The target is the ribosomal protein S18 acetylase RimI from Thermoanaerobacteraceae.

Target sequence: MQIQVIEDYEIFKKLIKLNWGSEIIVVHNTVYKPEDLKGFFAYDEDGNVIGMIGHIIKNNECEIVILESFKQNAGIGTALINKIEEIAKKEGCDRIWLITTNDNLNALGFYQKKGFKIKAVYPGVIDEARKIKPEIPLIADNGIPIRDEIELEKSIG

Starting binder sequence: SSLEKFADFLYEEMKFLWPGDEGRRKIFRELVKVALQKRGASPKFYDKVDEFLDELFEKAEKAKDMDEEEREKYIEELYKELLKFIKEILSQ

Backbone model:
């Protein structure tokens, strides 16, 4: 597995649209575009993209905006997070943080196992996000209503 | 459904696979593979996917010799071949 900086933003935009139905990302009452992000692709030995991470460093904080592993149980998410931790330390960030939704049980489990802690829960805020991005489903594929945002963080010293 | 949204997305992308646009073909290959991974396809099928897409891209080059009506109909036929192939891979 090789992790490399995203330089081809056309692929990045298309993969975001494929995975979330839109090229915009609505989180914490903010609209992000792929061009706003820096990030990394994970590649397998044959050069296929198997995961991606997108982040923003601002005000000495590193926000993970997207993280996607296209293959389960391959350590791709761990490798991408380790890369972000490396970059955040190099850039002098005080913390790494992210927002996920209440339905995303895999993300909640994954990040907590990586040392992230729940910082805050914002009940009901997805109703406001739907005003901007009406295609956000009412109910996730796992049957859980999509309603709340959950902020997770990891301090870096 | 999820498959229908994927199919619509791929059809729109296929309109740009002809001719001579290697950058769009590279992107298309990655999109198909990511979509198959997300839907549970084993990576062991990637060689078959690459072979099928190589043949699909060669067929798409023939569209350069067609008028607009012929081209759209021909691309639709190639799209049906792709969907049949994807369904076969996902049924494994």
């Amino acid at each position: 597995m090789q992790i490399q900086v995203i330089e081809d933003y056309e692929i990045f935009k298309k993969l975001i649209k494929l995975n979330w139905g839109s090229e915009i990302i609505v989180v914490h009452n903010t609209v992000y575009k792929p061009e706003d992000l820096k990030g990394f692709f994970a590649y397998d030995e044959d050069g296929n993209v198997i995961g991606m991470i997108g982040h923003i460093i601002k005000n000495n904080e590193c926000e993970i905006v997207i993280l996607e592993s296209f293959k389960q149980n391959a350590g791709i998410g761990t490798a991408l997070i380790n890369k972000i931790e490396e970059i955040a330390k190099k850039e002098g960030c005080d913390r790494i943080w992210l927002i996920t939704t209440n339905d995303n049980l895999n993300a909640l489990g994954f990040y907590q196992k990586k040392g992230f802690k729940i910082k805050a829960v914002y009940p009901g805020v997805i109703d406001e996000a739907r005003k901007i991005k009406p295609e956000i489903p009412l109910i996730a594929d796992n049957g859980i209503p999509i309603r709340d945002e959950i902020e997770l963080e990891k301090s870096i010293g | 459904s999820s498959l229908e949204k994927f199919a619509d997305f791929l059809y729109e992308e296929m309109k740009f696979l002809w001719p001579g646009d290697e950058g769009r073909r590279k992107i298309f290959r990655e999109l198909v593979k990511v979509a198959l991974q997300k839907r549970g396809a084993s990576p062991k099928f990637y060689d078959k996917v690459d072979e099928f897409l190589d043949e699909l891209f060669e067929k798409a080059e023939k569209a350069k010799d067609m008028d607009e009506e012929e081209r759209e109909k021909y691309i639709e036929e190639l799209y049906k071949e792709l969907l049949k192939f994807i369904k076969e891979i996902l049924s494994q």

Every structure and outcome here is computed: each effect is an interface score from a structure prediction model, and no experiment has confirmed any of them.

The first mutant carries F9V and G23E. Phe9, in the binder's first helix, lies against the target's Lys17 and Leu18, while Gly23, at the start of helix 2, has no lasting contact with the target. The double mutant is superior by the score and becomes the incumbent. Val9 still covers Lys17 and Leu18, so a smaller hydrophobic side chain evidently suffices there. Glu23 comes near the target's Asp8, a like charge that should not help by itself, and the binder's Ala35 loses its contact with Leu18. The contacts therefore do not explain the gain, and the pair must share the credit.

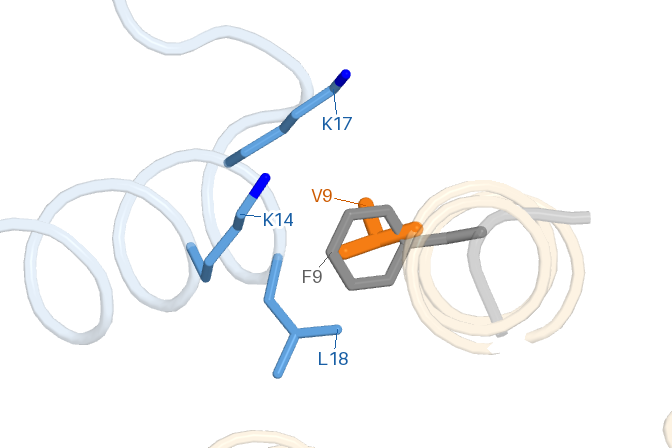
Binder replacement F9V beside the target's Lys14, Lys17 and Leu18, with the old side chain in gray, the new one in orange and target residues in blue. Here and below, any dashes link polar atoms that lie close in one sampled model; the text follows the consensus of the predictions, so the two can differ.

The next mutant combines V34R and Y46W. Val34, in helix 2, sits among the target's Leu15, Leu18 and Phe70; Tyr46, in helix 3, only grazes Asn48. Predicted affinity decreases sharply, and the incumbent stays. The model no longer places the binder with confidence, so the new contacts cannot be read. A likely reason is that Arg34 brings a charge into a greasy pocket, though Y46W changes at the same time and its share is unknown.

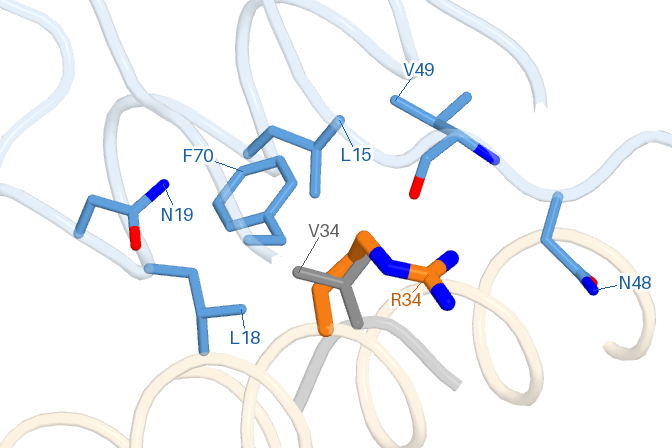
Binder replacement V34R near the target's Leu15, Leu18 and Phe70, with Asn19, Asn48 and Val49 also drawn.

V9A and E13R come together in the following mutant. Val9 rests on the target's Lys17 and Leu18, and Glu13, one helical turn further along, touches Lys14 and forms a salt bridge with it. The mutant is far less likely to bind, by the model, and is set aside. Again the predicted placement is too uncertain to interpret residue by residue. Arg13 would swap an attraction to Lys14 for a repulsion, and Ala9 would offer less hydrophobic surface; either could contribute, and the pair does not separate them.

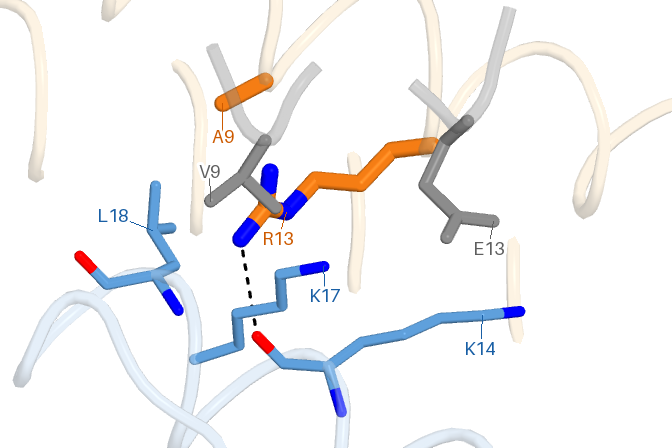
Binder replacements V9A and E13R near the target's Lys14, Lys17 and Leu18.

F6M is tested alone. Phe6, in helix 1, lies against the target's Leu18. Computed binding goes up, and Met6 joins the incumbent. The new side chain meets the same Leu18, so the list of contacts does not account for the improvement. Perhaps the flexible, unbranched methionine fits against leucine more easily than a rigid ring does.

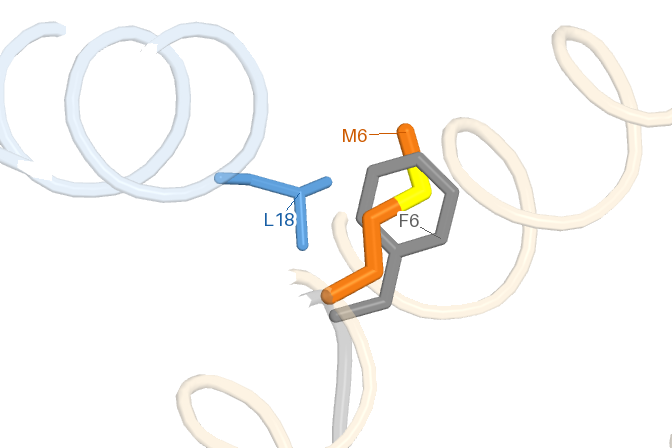
Binder replacement F6M facing the target's Leu18.

Two positions in helix 2 change in the next mutant, A35L and K38Y. Ala35 makes only slight contact with the target's Leu18. Lys38 does much more: it hydrogen-bonds to Asn19, lies against Asn19 and Phe70, and forms a salt bridge with Glu68, while its backbone pairs with that of Phe70. The score is essentially level, and the incumbent is retained. Leu35 gains no real hold on Leu18. Tyr38 keeps the contacts with Asn19 and Phe70 and replaces the salt bridge with a hydrogen bond to Glu68, which may be why so little is lost.

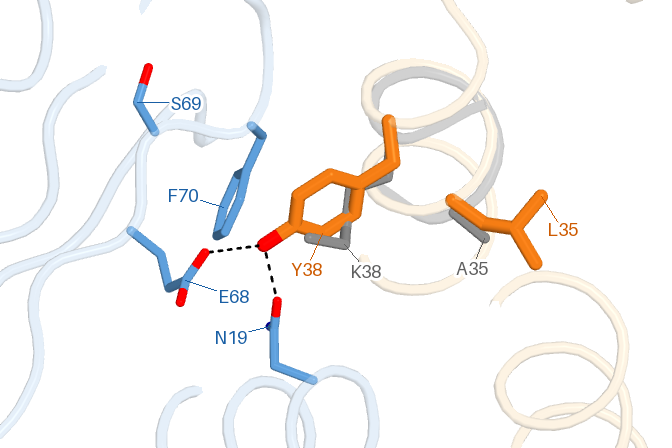
Binder replacements A35L and K38Y near the target's Asn19, Glu68, Ser69 and Phe70.

Q37I follows. Gln37, also in helix 2, hydrogen-bonds to the backbone of the target's Val49 and lies against Phe70. Predicted affinity is practically unchanged, so glutamine remains in the incumbent. Ile37 gives up the hydrogen bond but covers both Phe70 and Lys71; the added hydrophobic contact plausibly offsets the lost polar one.

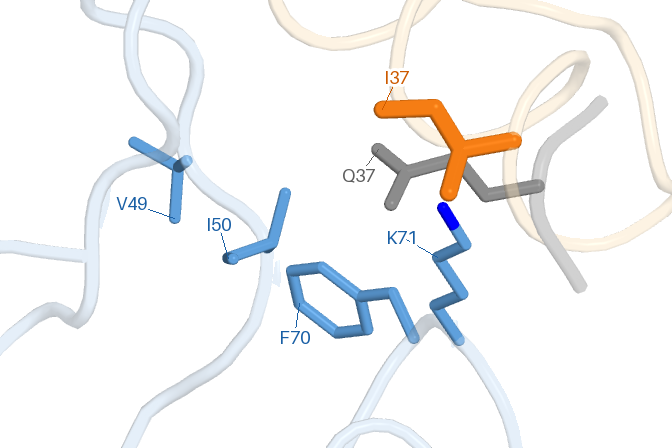
Binder replacement Q37I near the target's Val49, Ile50, Phe70 and Lys71.

The next mutant pairs K5Q with L31I. Lys5, in helix 1, hydrogen-bonds to the backbone of the target's Glu135, and Leu31, in helix 2, nestles against Lys14, Leu15 and Leu18. This mutant is inferior by the score and is not carried forward. Gln5 turns to Gly21 instead, and Ile31 keeps Lys14 and Leu18 but loses Leu15. Both positions give something up, so the drop cannot be assigned to one; the branched isoleucine may simply reach Leu15 less well.

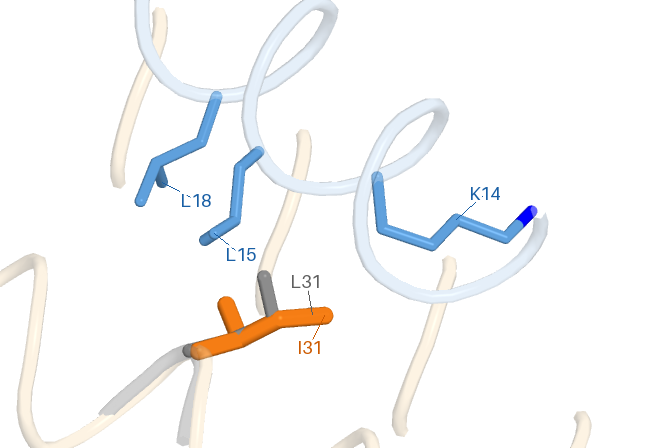
Binder replacement L31I near the target's Lys14, Leu15 and Leu18.

S1Q and A35V are introduced together. Ser1, at the flexible start of the chain, has no steady target contact, and Ala35 still only brushes Leu18. The model rates this mutant more likely to bind, and both replacements enter the incumbent. Gln1 now reaches the target's Asn19, and Val35 settles firmly against Leu18. Longer reach at one site and more hydrophobic surface at the other are both sensible reasons, but the gain belongs to the pair.

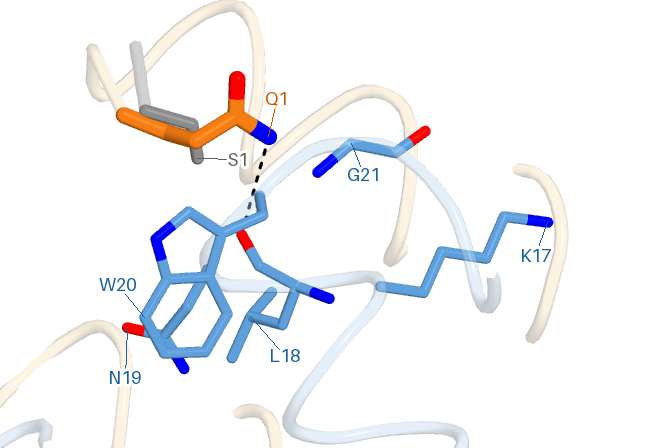
Binder replacement S1Q near the target's Lys17, Leu18, Asn19, Trp20 and Gly21.

Position 1 changes again in the mutant Q1M with R25S. Gln1 touches the target's Asn19; Arg25, in helix 2, makes no steady contact. Computed binding holds steady, and the incumbent is kept. Met1 shifts to Trp20 and Gly21, trading a polar neighbor for a largely hydrophobic one, while Ser25 is as detached as the arginine was.

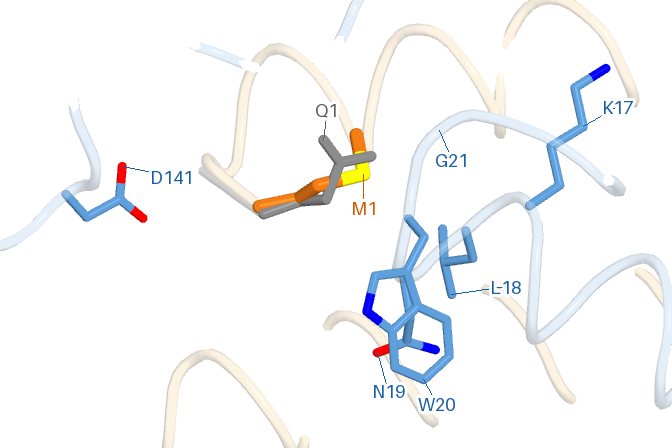
Binder replacement Q1M near the target's Asn19, Trp20 and Gly21, with Lys17, Leu18 and Asp141 also drawn.

Q1M returns, now with V35A. Gln1 touches Asn19 and Val35 lies against Leu18. Predicted affinity decreases, and the incumbent stands. Met1 contacts Asn19 and Trp20, but Ala35 retains only a faint touch on Leu18. Since Q1M costs nothing noticeable alongside R25S, the smaller side chain at position 35 is the likelier cause, though no mutant tests it alone.

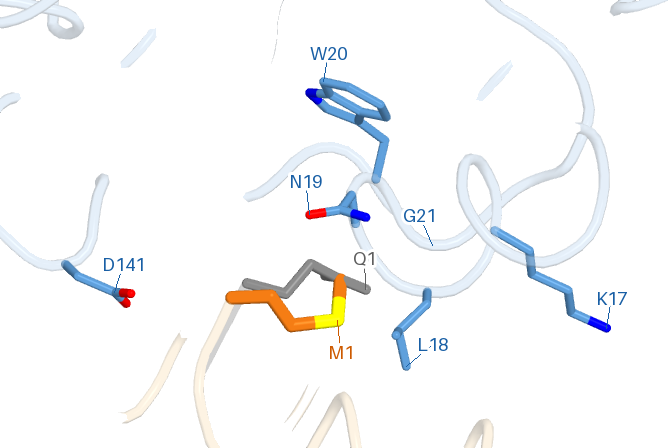
Binder replacement Q1M near the target's Asn19 and Trp20, with Lys17, Leu18, Gly21 and Asp141 also drawn.

The next mutant holds R24M and R71H, in helices 2 and 4. Neither arginine has a steady contact with the target. The mutant is superior by the score, and both replacements are adopted. Met24 and His71 also stay clear of the target, yet the binder's Glu12 gains a salt bridge with Lys17. Removing positive charge from a binder that faces target lysines may help at a distance, but the contacts do not prove this, nor do they show which replacement matters.

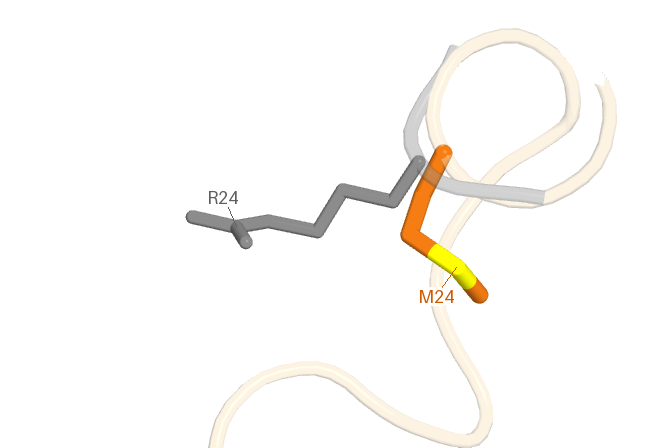
Binder replacement R24M, with no target residue close enough to be drawn.

I27A is a single replacement in the middle of the interface. Ile27, in helix 2, fits against the target's Glu10, Ile11 and Lys14. Computed binding goes down by a wide margin, and isoleucine stays. Ala27 keeps only Lys14, the binder's Glu30 loses its contact with Ile11, and the salt bridge from Glu12 to Lys17 disappears. The simplest reading is that alanine is too small to fill the space beside Ile11.

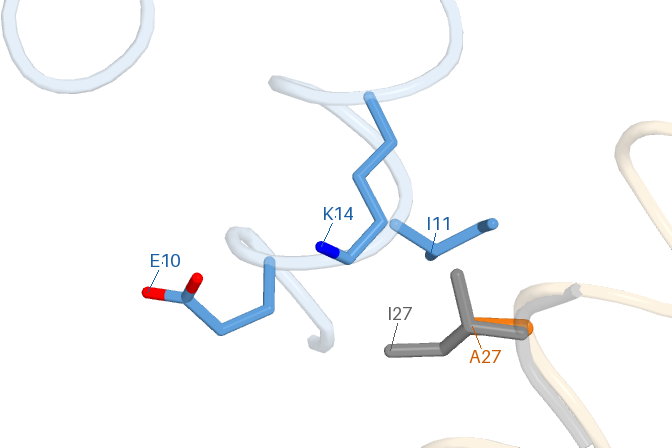
Binder replacement I27A near the target's Glu10, Ile11 and Lys14.

The same I27A is then joined by V35A. Ile27 covers Glu10, Ile11 and Lys14, and Val35 covers Leu18. The double mutant is much less likely to bind, by the model, and is dropped. Ala27 and Ala35 keep only marginal contact with Ile11 and Leu18, and the backbone pairing of Lys38 with Phe70 is lost as well. Two hydrophobic side chains are trimmed at once, but I27A alone is already enough for a large loss.

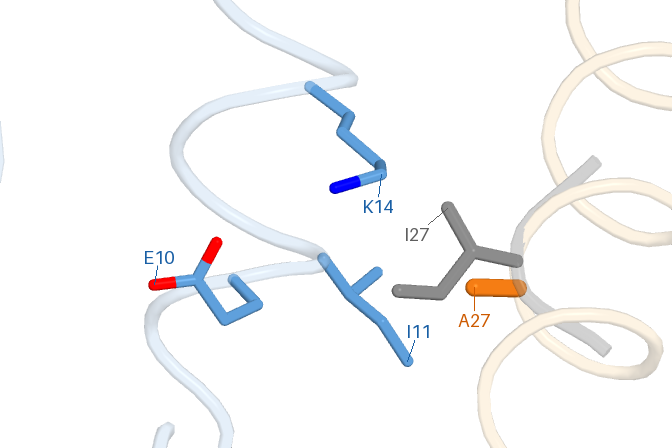
Binder replacement I27A, made alongside V35A, near the target's Glu10, Ile11 and Lys14.

R39N alters a helix 2 residue that has no steady target contact. The score barely moves, and the incumbent keeps its arginine. Asn39 does not contact the target either, which fits the flat result.

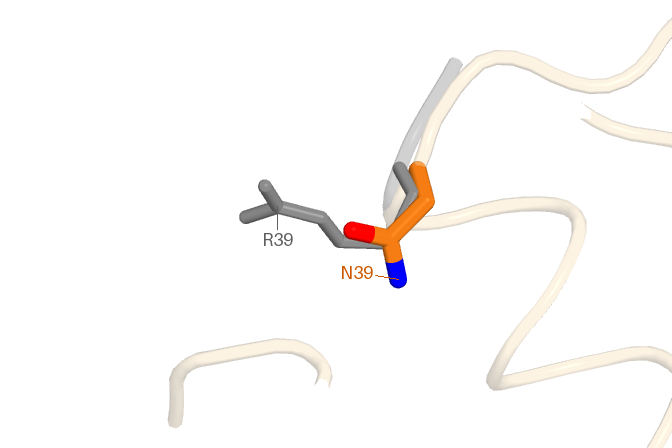
Binder replacement R39N, with no target residue close enough to be drawn.

Q1M and P43T form the next mutant. Gln1 touches Asn19, and Pro43, at the start of helix 3, lightly meets the target's Lys71. The mutant is inferior by the score and is rejected. Met1 spreads over Asn19, Trp20 and Gly21, while Thr43 grazes Asp44 instead. Elsewhere, Glu30 loses its hydrogen bond to the backbone of Val49 and Lys33 loses its bond to Asn48. Those lost polar contacts may explain the decline, but what disturbs them is unclear.

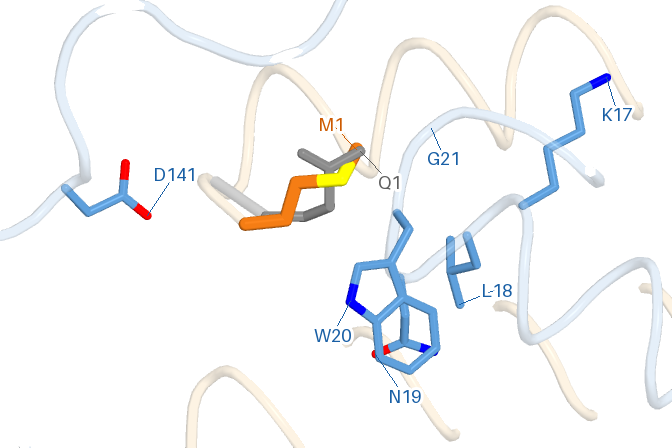
Binder replacement Q1M, made alongside P43T, near the target's Asn19, Trp20 and Gly21, with Lys17, Leu18 and Asp141 also drawn.

P43T appears again, this time with E77G in helix 4. Pro43 lightly meets Lys71, and Glu77 has no steady contact. Predicted affinity decreases, and neither replacement is kept. Thr43 touches Lys71 just as lightly as proline did, and Gly77 remains remote, yet the Lys33 bond to Asn48 and the Glu12 salt bridge with Lys17 are both lost. P43T is common to two weaker mutants, which raises suspicion without isolating it; glycine's flexibility within a helix could also matter.

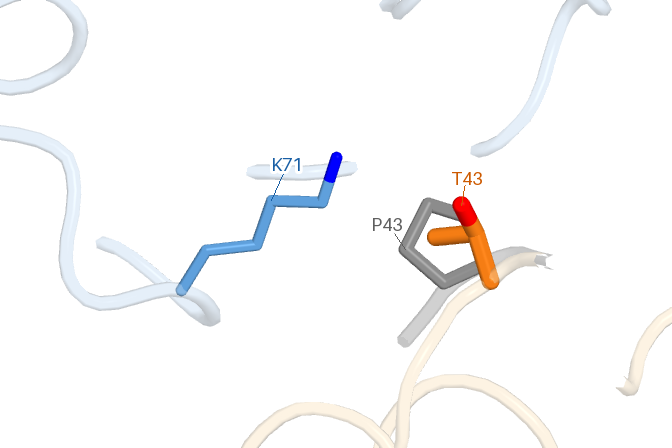
Binder replacement P43T near the target's Lys71.

Y46M changes helix 3 alone. Tyr46 now lies against the target's Asn48. Computed binding goes down, and tyrosine is retained. Met46 scarcely meets Asn48, and Gln1 loses its contact with Asn19. Losing the broad, polar-tipped ring beside a polar asparagine is a reasonable explanation.

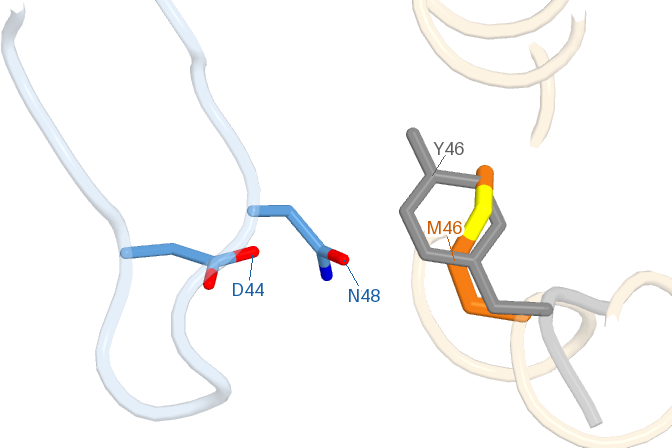
Binder replacement Y46M near the target's Asp44 and Asn48.

The overall best is the incumbent that emerged from the R24M and R71H mutant. It differs from the start by S1Q, F6M, F9V, G23E, R24M, A35V and R71H, and its predicted binding is far better than the starting design's.

Final binder sequence: QSLEKMADVLYEEMKFLWPGDEEMRKIFRELVKVVLQKRGASPKFYDKVDEFLDELFEKAEKAKDMDEEEHEKYIEELYKELLKFIKEILSQ

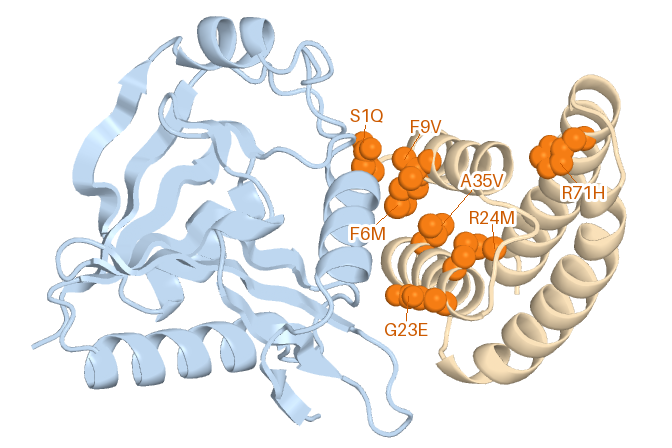
The whole final complex, with the target in pale blue, the binder in pale orange, and the side chains that differ from the start as orange spheres.

Taken together, the predictions favor a binder whose second helix supplies a hydrophobic ridge with polar contacts around it. Position 27 has the clearest lesson: it needs a side chain as large as isoleucine against Ile11 and Lys14, and alanine should be avoided. Val34 belongs among Leu15, Leu18 and Phe70, where arginine is a poor prospect, although it was tried only alongside Y46W. Leucine at 31 and valine at 35 also look preferable, with the doubt that paired replacements leave. At 35, leucine brought no clear benefit when paired with K38Y.

Around Leu18, helix 1 does well with modest hydrophobic side chains: methionine at 6, and valine at 9 rather than alanine, the latter comparison resting on a pair. The target's Lys14 and Lys17 call for acidic partners, as Glu13 and Glu12 provide, so adding positive charge there is a risk. At the polar edge, Glu30 and Lys33 bond to Val49 and Asn48 but were never replaced themselves, while Tyr46 is favored over methionine beside Asn48. Positions 37 and 38 are more tolerant: isoleucine can stand in for glutamine, and tyrosine for lysine, at little predicted cost. Proline at 43 is best left alone until threonine is tested by itself. Finally, a residue without direct contact is not always neutral: R39N changes almost nothing, yet R24M with R71H improves the prediction.